The target is an archaeal methylated-DNA--protein-cysteine methyltransferase, a DNA repair protein. The site combines a helical stretch bearing arginine and lysine with loops that mix charged residues, glycines and hydrophobic side chains.

Target sequence: MGKLKYSTLKEITYTLLQLVPIGKVTTYKLLSEIVGKSPRLIGKVLAENKEIIVIPCHRVIKHSGDIGGYSLGIEFKKKLLEIEGLKICKIGNKLVVSKKNIVNLKEILELR

Starting antibody Fv: VH: DVQLKQSGPGLVQPSQSLSITCTVSGFSLTKYDVHWVRQSPGKGLEWLGVIINYGLTAYNAAFISRLTISKDNSKSQVFFKMNSLQANDTGIYYCGREEHGPKLDYWGQGTSVTVSS VL: DIQMTQTTSSLSASLGDRVTISCRASQDIDFYVNWYQQKPDGTVKLLIYYADDLASGVPSRFSGSGSGTDYSLTISNLEQEDIATYFCQQGYNLPATFGGGTKLEIK

This is the structural model for those sequences.
């Protein structure tokens, strides 16, 4: 695997996100595993998304179920997910969704 | 070249409104977000709000009742209006561009605002 | 709101020195920290974003580090032009919040 341009990494990541349907989420860990880059780099790429209507970066959560941060704030992310039908619970300082809502992007890609 | 140039009055009477226009060049308001931040002697740097590329706004809760941010994409202008100014609103008001995540990579020159009785 | 604390309000150092400015968040902010330089004339410039990425046009003597709640800006080989106030800012959640600043003087 040669050195991947950062702009190409962004395009690949954003394209993968478009496979995540309304009412479902994916994780930094799953994206990291598919793209072959660290979850931290995935987080940076998602924070740089300027096409929030088309590219659903709000559907990316931590593996634990913690919805994590969002460029327009965590409350806005919570509202977007709730509109899409997810139930979000507050546990301590964290907002959490059930892991049952995680779509397995690896399985989707392998069926092709 | 990316530039943000600010206009607006420097002296405001108490209870009056502050209006600042941030005129941008070198980028499109349809692709970049513009934030507003002020700096005051008592509270340092405070984030006030943002208008994103799609025109959606978010405001700091402390200012939401008296602050309106809007823009005209075709004129490359972002408008800041804050009502009911008091002495503790004295400070320097900045507009800033967000590119590539929640950071301000280019700032306007600042608008010094003094609220006097 | 996430509080950002810069416990050192001012620093004095010599030309050529290495200086580290610290910033602590009231919660984990997941590398979403930016560093800004404010010159005495009020102009503000982004130095570091996402904890350790160098902004365009910024000299490599500036670097960032940290994780979780604790982050730092390091300036190596101090130059006269580095006289400024340095602010950290979290971008993890709205409202964005800033540290109180650290004023750097060259003695």

Residues marked VH or VL belong to the binder, and numbering runs sequentially along each chain instead of following an antibody scheme. All structures and changes in binding described here are computed, not measured. Each variant is made from, and compared with, the working design, meaning the best one so far.

## Variant 1

What happens with VL p.Tyr49Phe in the framework and VL p.Tyr50Lys in CDR-L2?

Prediction: Predicted affinity is far lower. VL Tyr49 only grazes the target, whereas VL Tyr50 lies against target Arg40 and Lys44 and hydrogen bonds to their backbones. The variant cannot be placed reliably. A lysine beside two positive residues is a plausible cause, though neither substitution is tested alone.

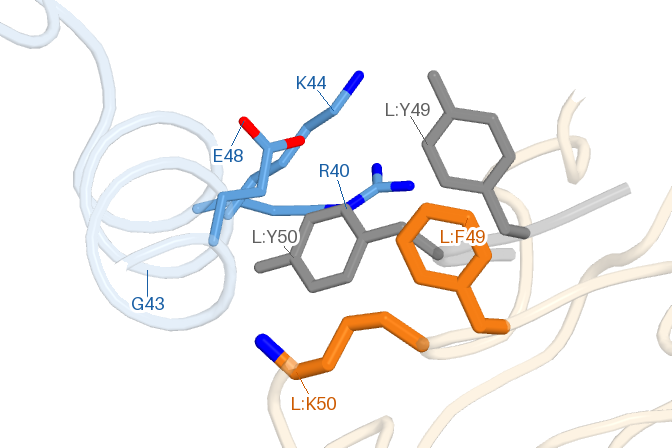
VL p.Tyr50Lys and p.Tyr49Phe near target Arg40, Gly43, Lys44 and Glu48, with old side chains gray, new ones orange and target residues blue. Dashes in these pictures mark polar contacts in a single prediction; a bond that most other predictions lack is treated as absent in the text.

## Variant 2

How does VH p.Tyr54Leu in CDR-H2 fare alongside VL p.Tyr92Asn in CDR-L3?

Prediction: The pair underperforms badly in silico. VH Tyr54 hydrogen bonds to target Glu51 and covers target Ile52 and Ile53, while VL Tyr92 rests on target Gly68, Gly69 and Ile74. No dependable complex emerges, perhaps because two broad rings give way to smaller side chains.

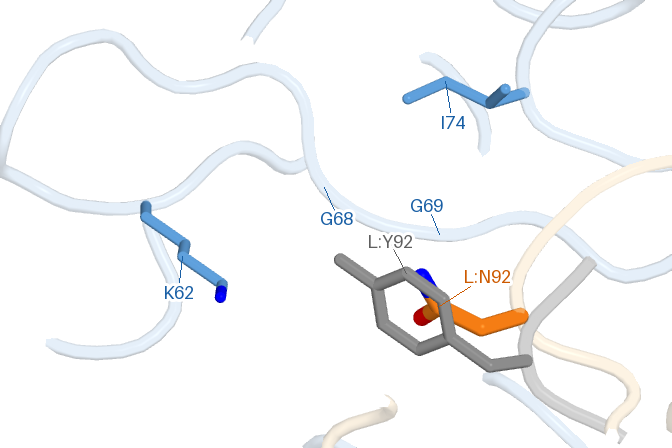
VL p.Tyr92Asn beside target Lys62, Gly68, Gly69 and Ile74.

## Variant 3

What follows from VL p.Phe31Tyr in CDR-L1 with VL p.Asp53Asn in CDR-L2?

Prediction: Modelled affinity is much lower. VL Phe31 leans on target Arg40, and VL Asp53 forms a salt bridge with target Lys44. Asparagine keeps aspartate's shape but drops its charge, and tyrosine adds a hydroxyl to the ring. Either could matter, and the variant's placement is too uncertain to tell.

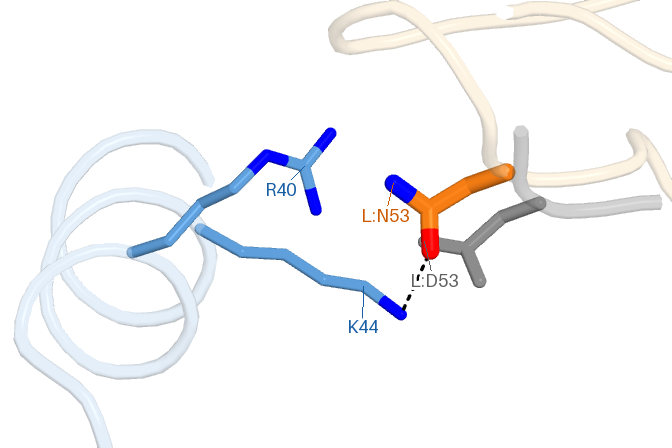
VL p.Asp53Asn with target Arg40 and Lys44.

## Variant 4

How do VL p.Tyr50Leu in CDR-L2 and VL p.Leu94Gly in CDR-L3 compare with the working design?

Prediction: They underperform by a wide margin in silico. Leucine cannot make the side-chain hydrogen bonds of VL Tyr50, and glycine removes the side chain with which VL Leu94 meets target Leu72 and Gly73. Weakening two separate patches may explain why no clear binding mode appears.

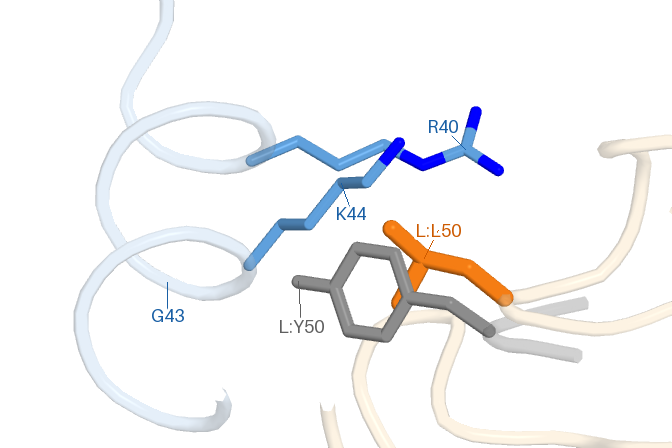
VL p.Tyr50Leu near target Arg40, Gly43 and Lys44.

## Variant 5

What is the effect of VH p.Ile52Thr and VH p.Tyr54Thr, both in CDR-H2?

Prediction: Expected affinity is far lower. VH Ile52 contacts target Leu72, and VH Tyr54 spans target Glu51 to Ile53. Small, polar threonines probably cover these largely hydrophobic surfaces poorly, although there is no trustworthy structure to confirm it.

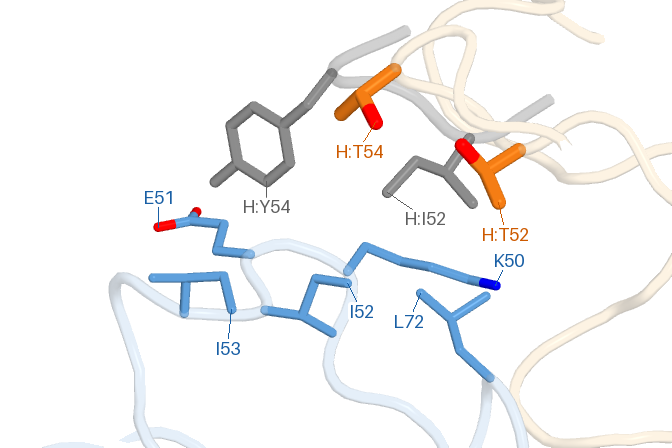
VH p.Tyr54Thr and p.Ile52Thr with target Lys50 to Ile53 and Leu72.

## Variant 6

What does VH p.Tyr54Lys do on its own?

Prediction: This substitution sharply lowers predicted affinity. Lysine could in principle pair with target Glu51, yet the variant finds no convincing position. The likely loss is the ring's packing against target Ile52 and Ile53, a reading that also fits the leucine and threonine variants.

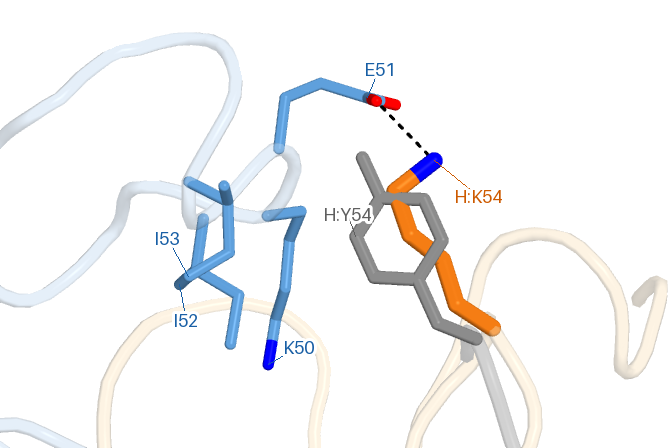
VH p.Tyr54Lys beside target Lys50, Glu51, Ile52 and Ile53.

## Variant 7

How does the design respond to VH p.Leu56Val in CDR-H2?

Prediction: Computed affinity is essentially unchanged. Neither side chain holds a steady contact with the target in this comparison, so shortening it appears to cost little. The starting sequence remains the working design.

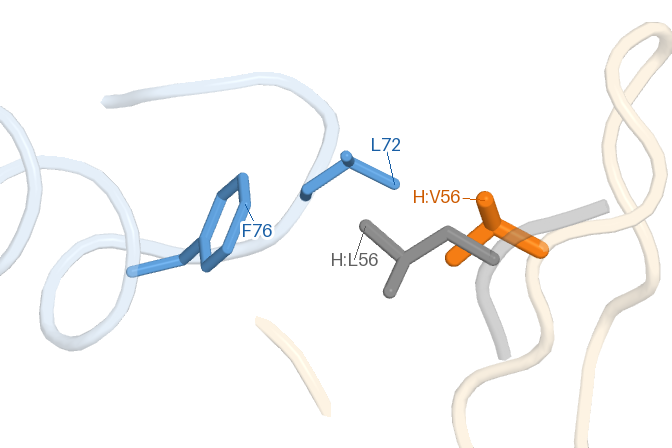
VH p.Leu56Val with target Leu72 and Phe76.

## Variant 8

What comes of VH p.Ala58Leu in CDR-H2?

Prediction: It outperforms the working design in silico and is carried forward. Alanine makes no lasting contact, but leucine reaches target Leu72, joining VH Ile52 and VL Leu94 around it. Fuller burial of that hydrophobic side chain probably explains the gain. VH Tyr54 also acquires a hydrogen bond to the backbone of target Lys50.

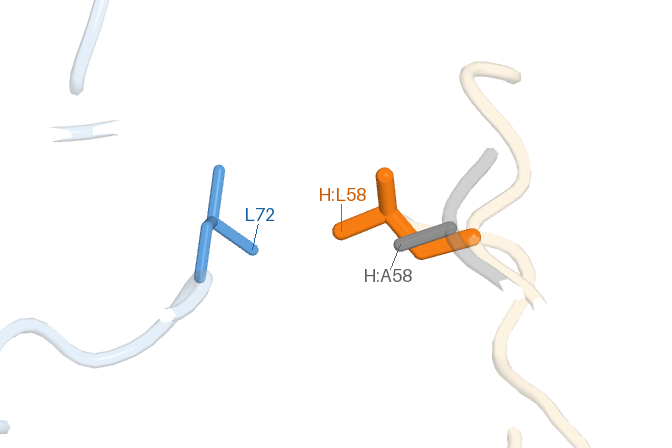
VH p.Ala58Leu next to target Leu72.

## Variant 9

How does VH p.Glu98His in CDR-H3 fare?

Prediction: Predicted affinity is much lower. VH Glu98 forms a salt bridge with target Lys50, and the histidine variant cannot be docked with confidence. Histidine both removes the charge and introduces a bulky ring, so this does not establish that the salt bridge itself is essential.

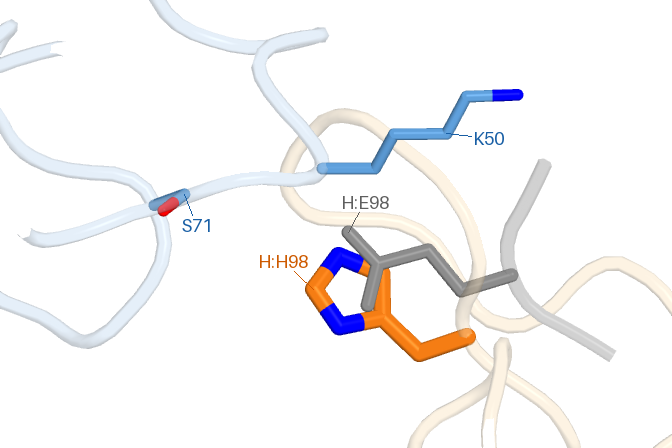
VH p.Glu98His near target Lys50 and Ser71.

## Variant 10

What results from VH p.Leu58Ala in CDR-H2 plus VL p.Phe31Asn in CDR-L1?

Prediction: The variant underperforms heavily in silico. It gives up the leucine on target Leu72 and the ring on target Arg40, and its binding mode is unresolved. Since the starting design manages with VH Ala58, losing VL Phe31 probably contributes.

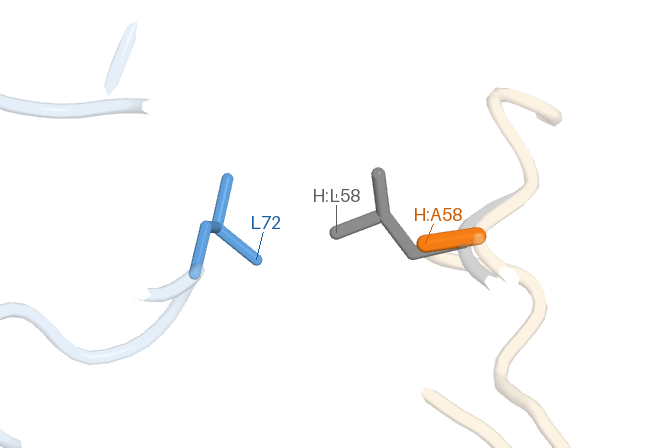
VH p.Leu58Ala near target Leu72, with the variant overlaid on the earlier design's pose.

## Variant 11

What do the CDR-L3 neighbours VL p.Tyr92Asp and VL p.Asn93Arg do together?

Prediction: Modelled affinity ends up far lower. VL Tyr92 covers target Gly68, Gly69 and Ile74 and hydrogen bonds to the Gly69 backbone, while VL Asn93 bonds to the backbone of target Ile74. Glycines expose a flat surface suited to a ring, which aspartate lacks, and arginine may be too long for its position. Without a reliable structure, both explanations stay open.

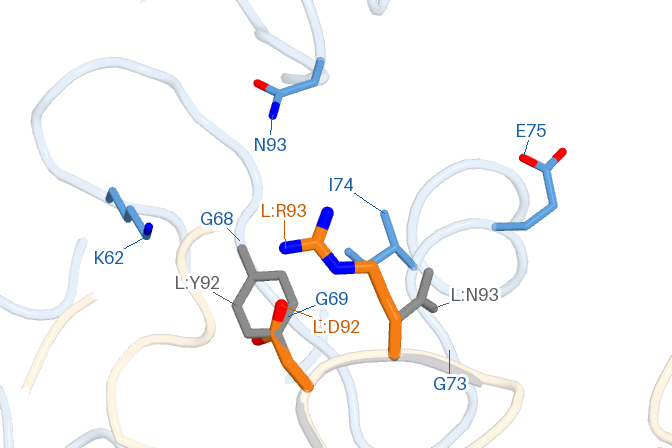
VL p.Tyr92Asp and p.Asn93Arg, overlaid on the earlier design's pose, near target Lys62, Gly68, Gly69 and Ile74.

## Variant 12

Where do VH p.Leu58Ser in CDR-H2 and VL p.Leu94Val in CDR-L3 leave the design?

Prediction: Predicted affinity is lower. Valine still touches target Leu72 and Gly73, but serine loses the contact with Leu72. VH Leu56, which by now meets target Phe76, loses that contact too, though VH Tyr54 gains packing against target Glu51. Reduced hydrophobic coverage is the likely cost.

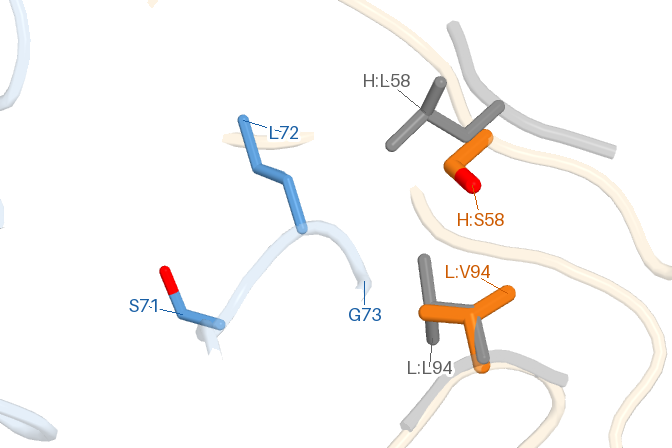
VL p.Leu94Val and VH p.Leu58Ser with target Ser71, Leu72 and Gly73.

## Variant 13

What happens when VH p.Tyr32Asp in CDR-H1 accompanies VL p.Asn93Asp in CDR-L3?

Prediction: Predicted affinity is higher, and both substitutions enter the working design. The contacts do not explain why. VH position 32 has no stable contact before or after, VL Asp93 keeps asparagine's packing and hydrogen bond with target Ile74, and VH Glu98 loses its salt bridge to target Lys50. Added negative charge may suit this lysine-rich site.

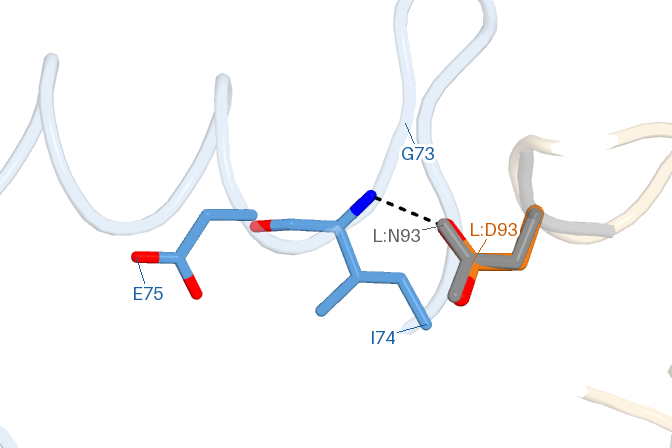
VL p.Asn93Asp beside target Gly73, Ile74 and Glu75.

## Variant 14

What is the effect of VL p.Tyr49Ser in the framework?

Prediction: The variant performs about the same in silico and is not kept. Tyrosine merely brushes target Lys44, and serine makes no persistent contact. This tolerance suggests that the change at VL Tyr50 drives the result of variant 1.

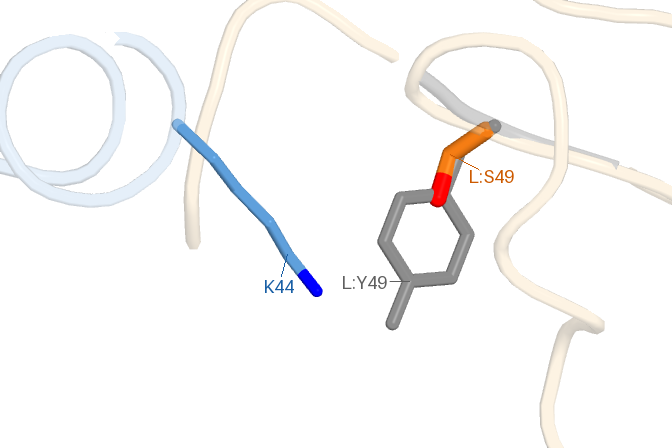
VL p.Tyr49Ser near target Lys44.

## Variant 15

How do VH p.Glu98Ala in CDR-H3 and VL p.Tyr32Asn in CDR-L1 fare?

Prediction: Together they outperform the working design in silico, and both are kept. VH Glu98 has only a marginal contact with target Lys50 by now, while VL Tyr32 touches target Ala47 and hydrogen bonds to the backbone of target Gly43. Neither replacement engages the target steadily.

Instead, target Lys50 changes partners, leaving VH Asp33 and Asn53 for a salt bridge with VH Asp32 and a hydrogen bond with the VH Lys31 backbone. VL Tyr50 also stops packing against target Arg40. The rearrangement around Lys50 may account for the gain, but neither substitution can be credited alone.

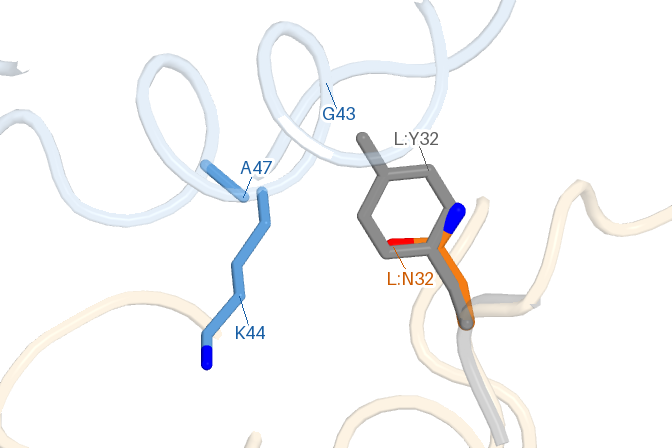
VL p.Tyr32Asn with target Gly43, Lys44 and Ala47.

## Variant 16

What follows from VL p.Phe31Ile in CDR-L1?

Prediction: Computed affinity is lower. Isoleucine still meets target Arg40, and VH His100 gains contact with target Ala47. However, VL Tyr50 loses its hydrogen bonds to the backbones of target Arg40 and Lys44, and VH Lys31 loses its bond to target Lys50. A flat ring may seat the binder against arginine better than a branched side chain does.

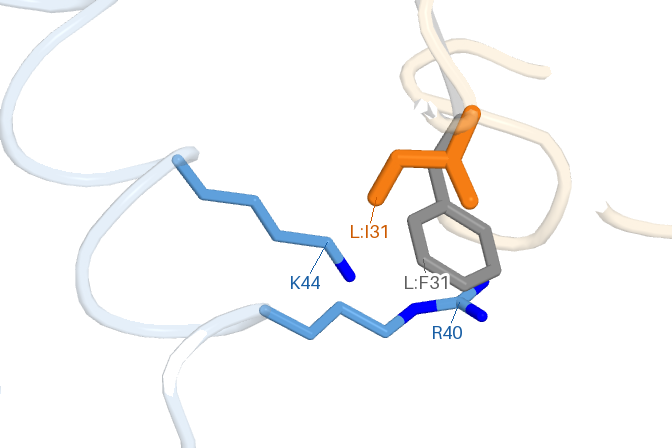
VL p.Phe31Ile beside target Arg40 and Lys44.

## What the target wants

The best design is variant 15, with far higher predicted affinity than the start and a confidently modelled interface. It carries VH p.Tyr32Asp, p.Ala58Leu and p.Glu98Ala, with VL p.Tyr32Asn and p.Asn93Asp.

Final sequence: VH: DVQLKQSGPGLVQPSQSLSITCTVSGFSLTKDDVHWVRQSPGKGLEWLGVIINYGLTLYNAAFISRLTISKDNSKSQVFFKMNSLQANDTGIYYCGRAEHGPKLDYWGQGTSVTVSS VL: DIQMTQTTSSLSASLGDRVTISCRASQDIDFNVNWYQQKPDGTVKLLIYYADDLASGVPSRFSGSGSGTDYSLTISNLEQEDIATYFCQQGYDLPATFGGGTKLEIK

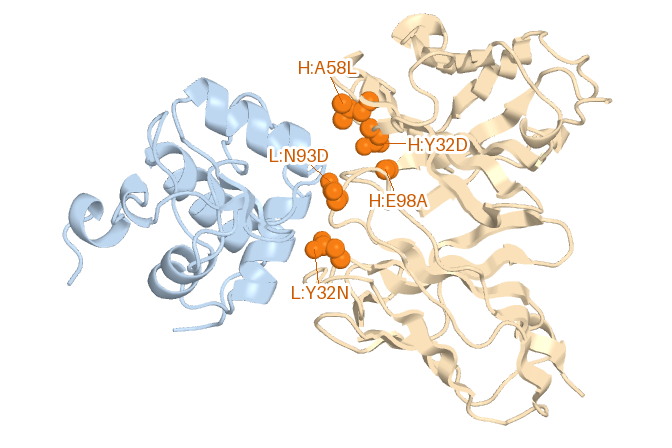
The final complex, with the target pale blue, the binder pale orange and side chains that differ from the start as orange spheres.

The predictions favor hydrophobic side chains around target Leu72, supplied by VH Ile52, VH Leu58 and VL Leu94. They also favor rings at VH Tyr54, over the target's paired isoleucines, and VL Phe31, against target Arg40. VL Tyr50 on the helix and VL Tyr92 on the glycines appear important too, although that evidence comes from paired substitutions.

Acidic residues meet the target's positive charges in the preferred model: VH Asp32 pairs with Lys50, and VL Asp30, Asp52 and Asp53 with Lys62, Arg40 and Lys44, respectively. A short polar side chain at VL 93 suits the backbone of target Ile74, while VL 49 tolerates change.

The predictions argue against replacing those four rings, shrinking the side chains around target Leu72, putting histidine at VH 98, or adding positive charge at the interface.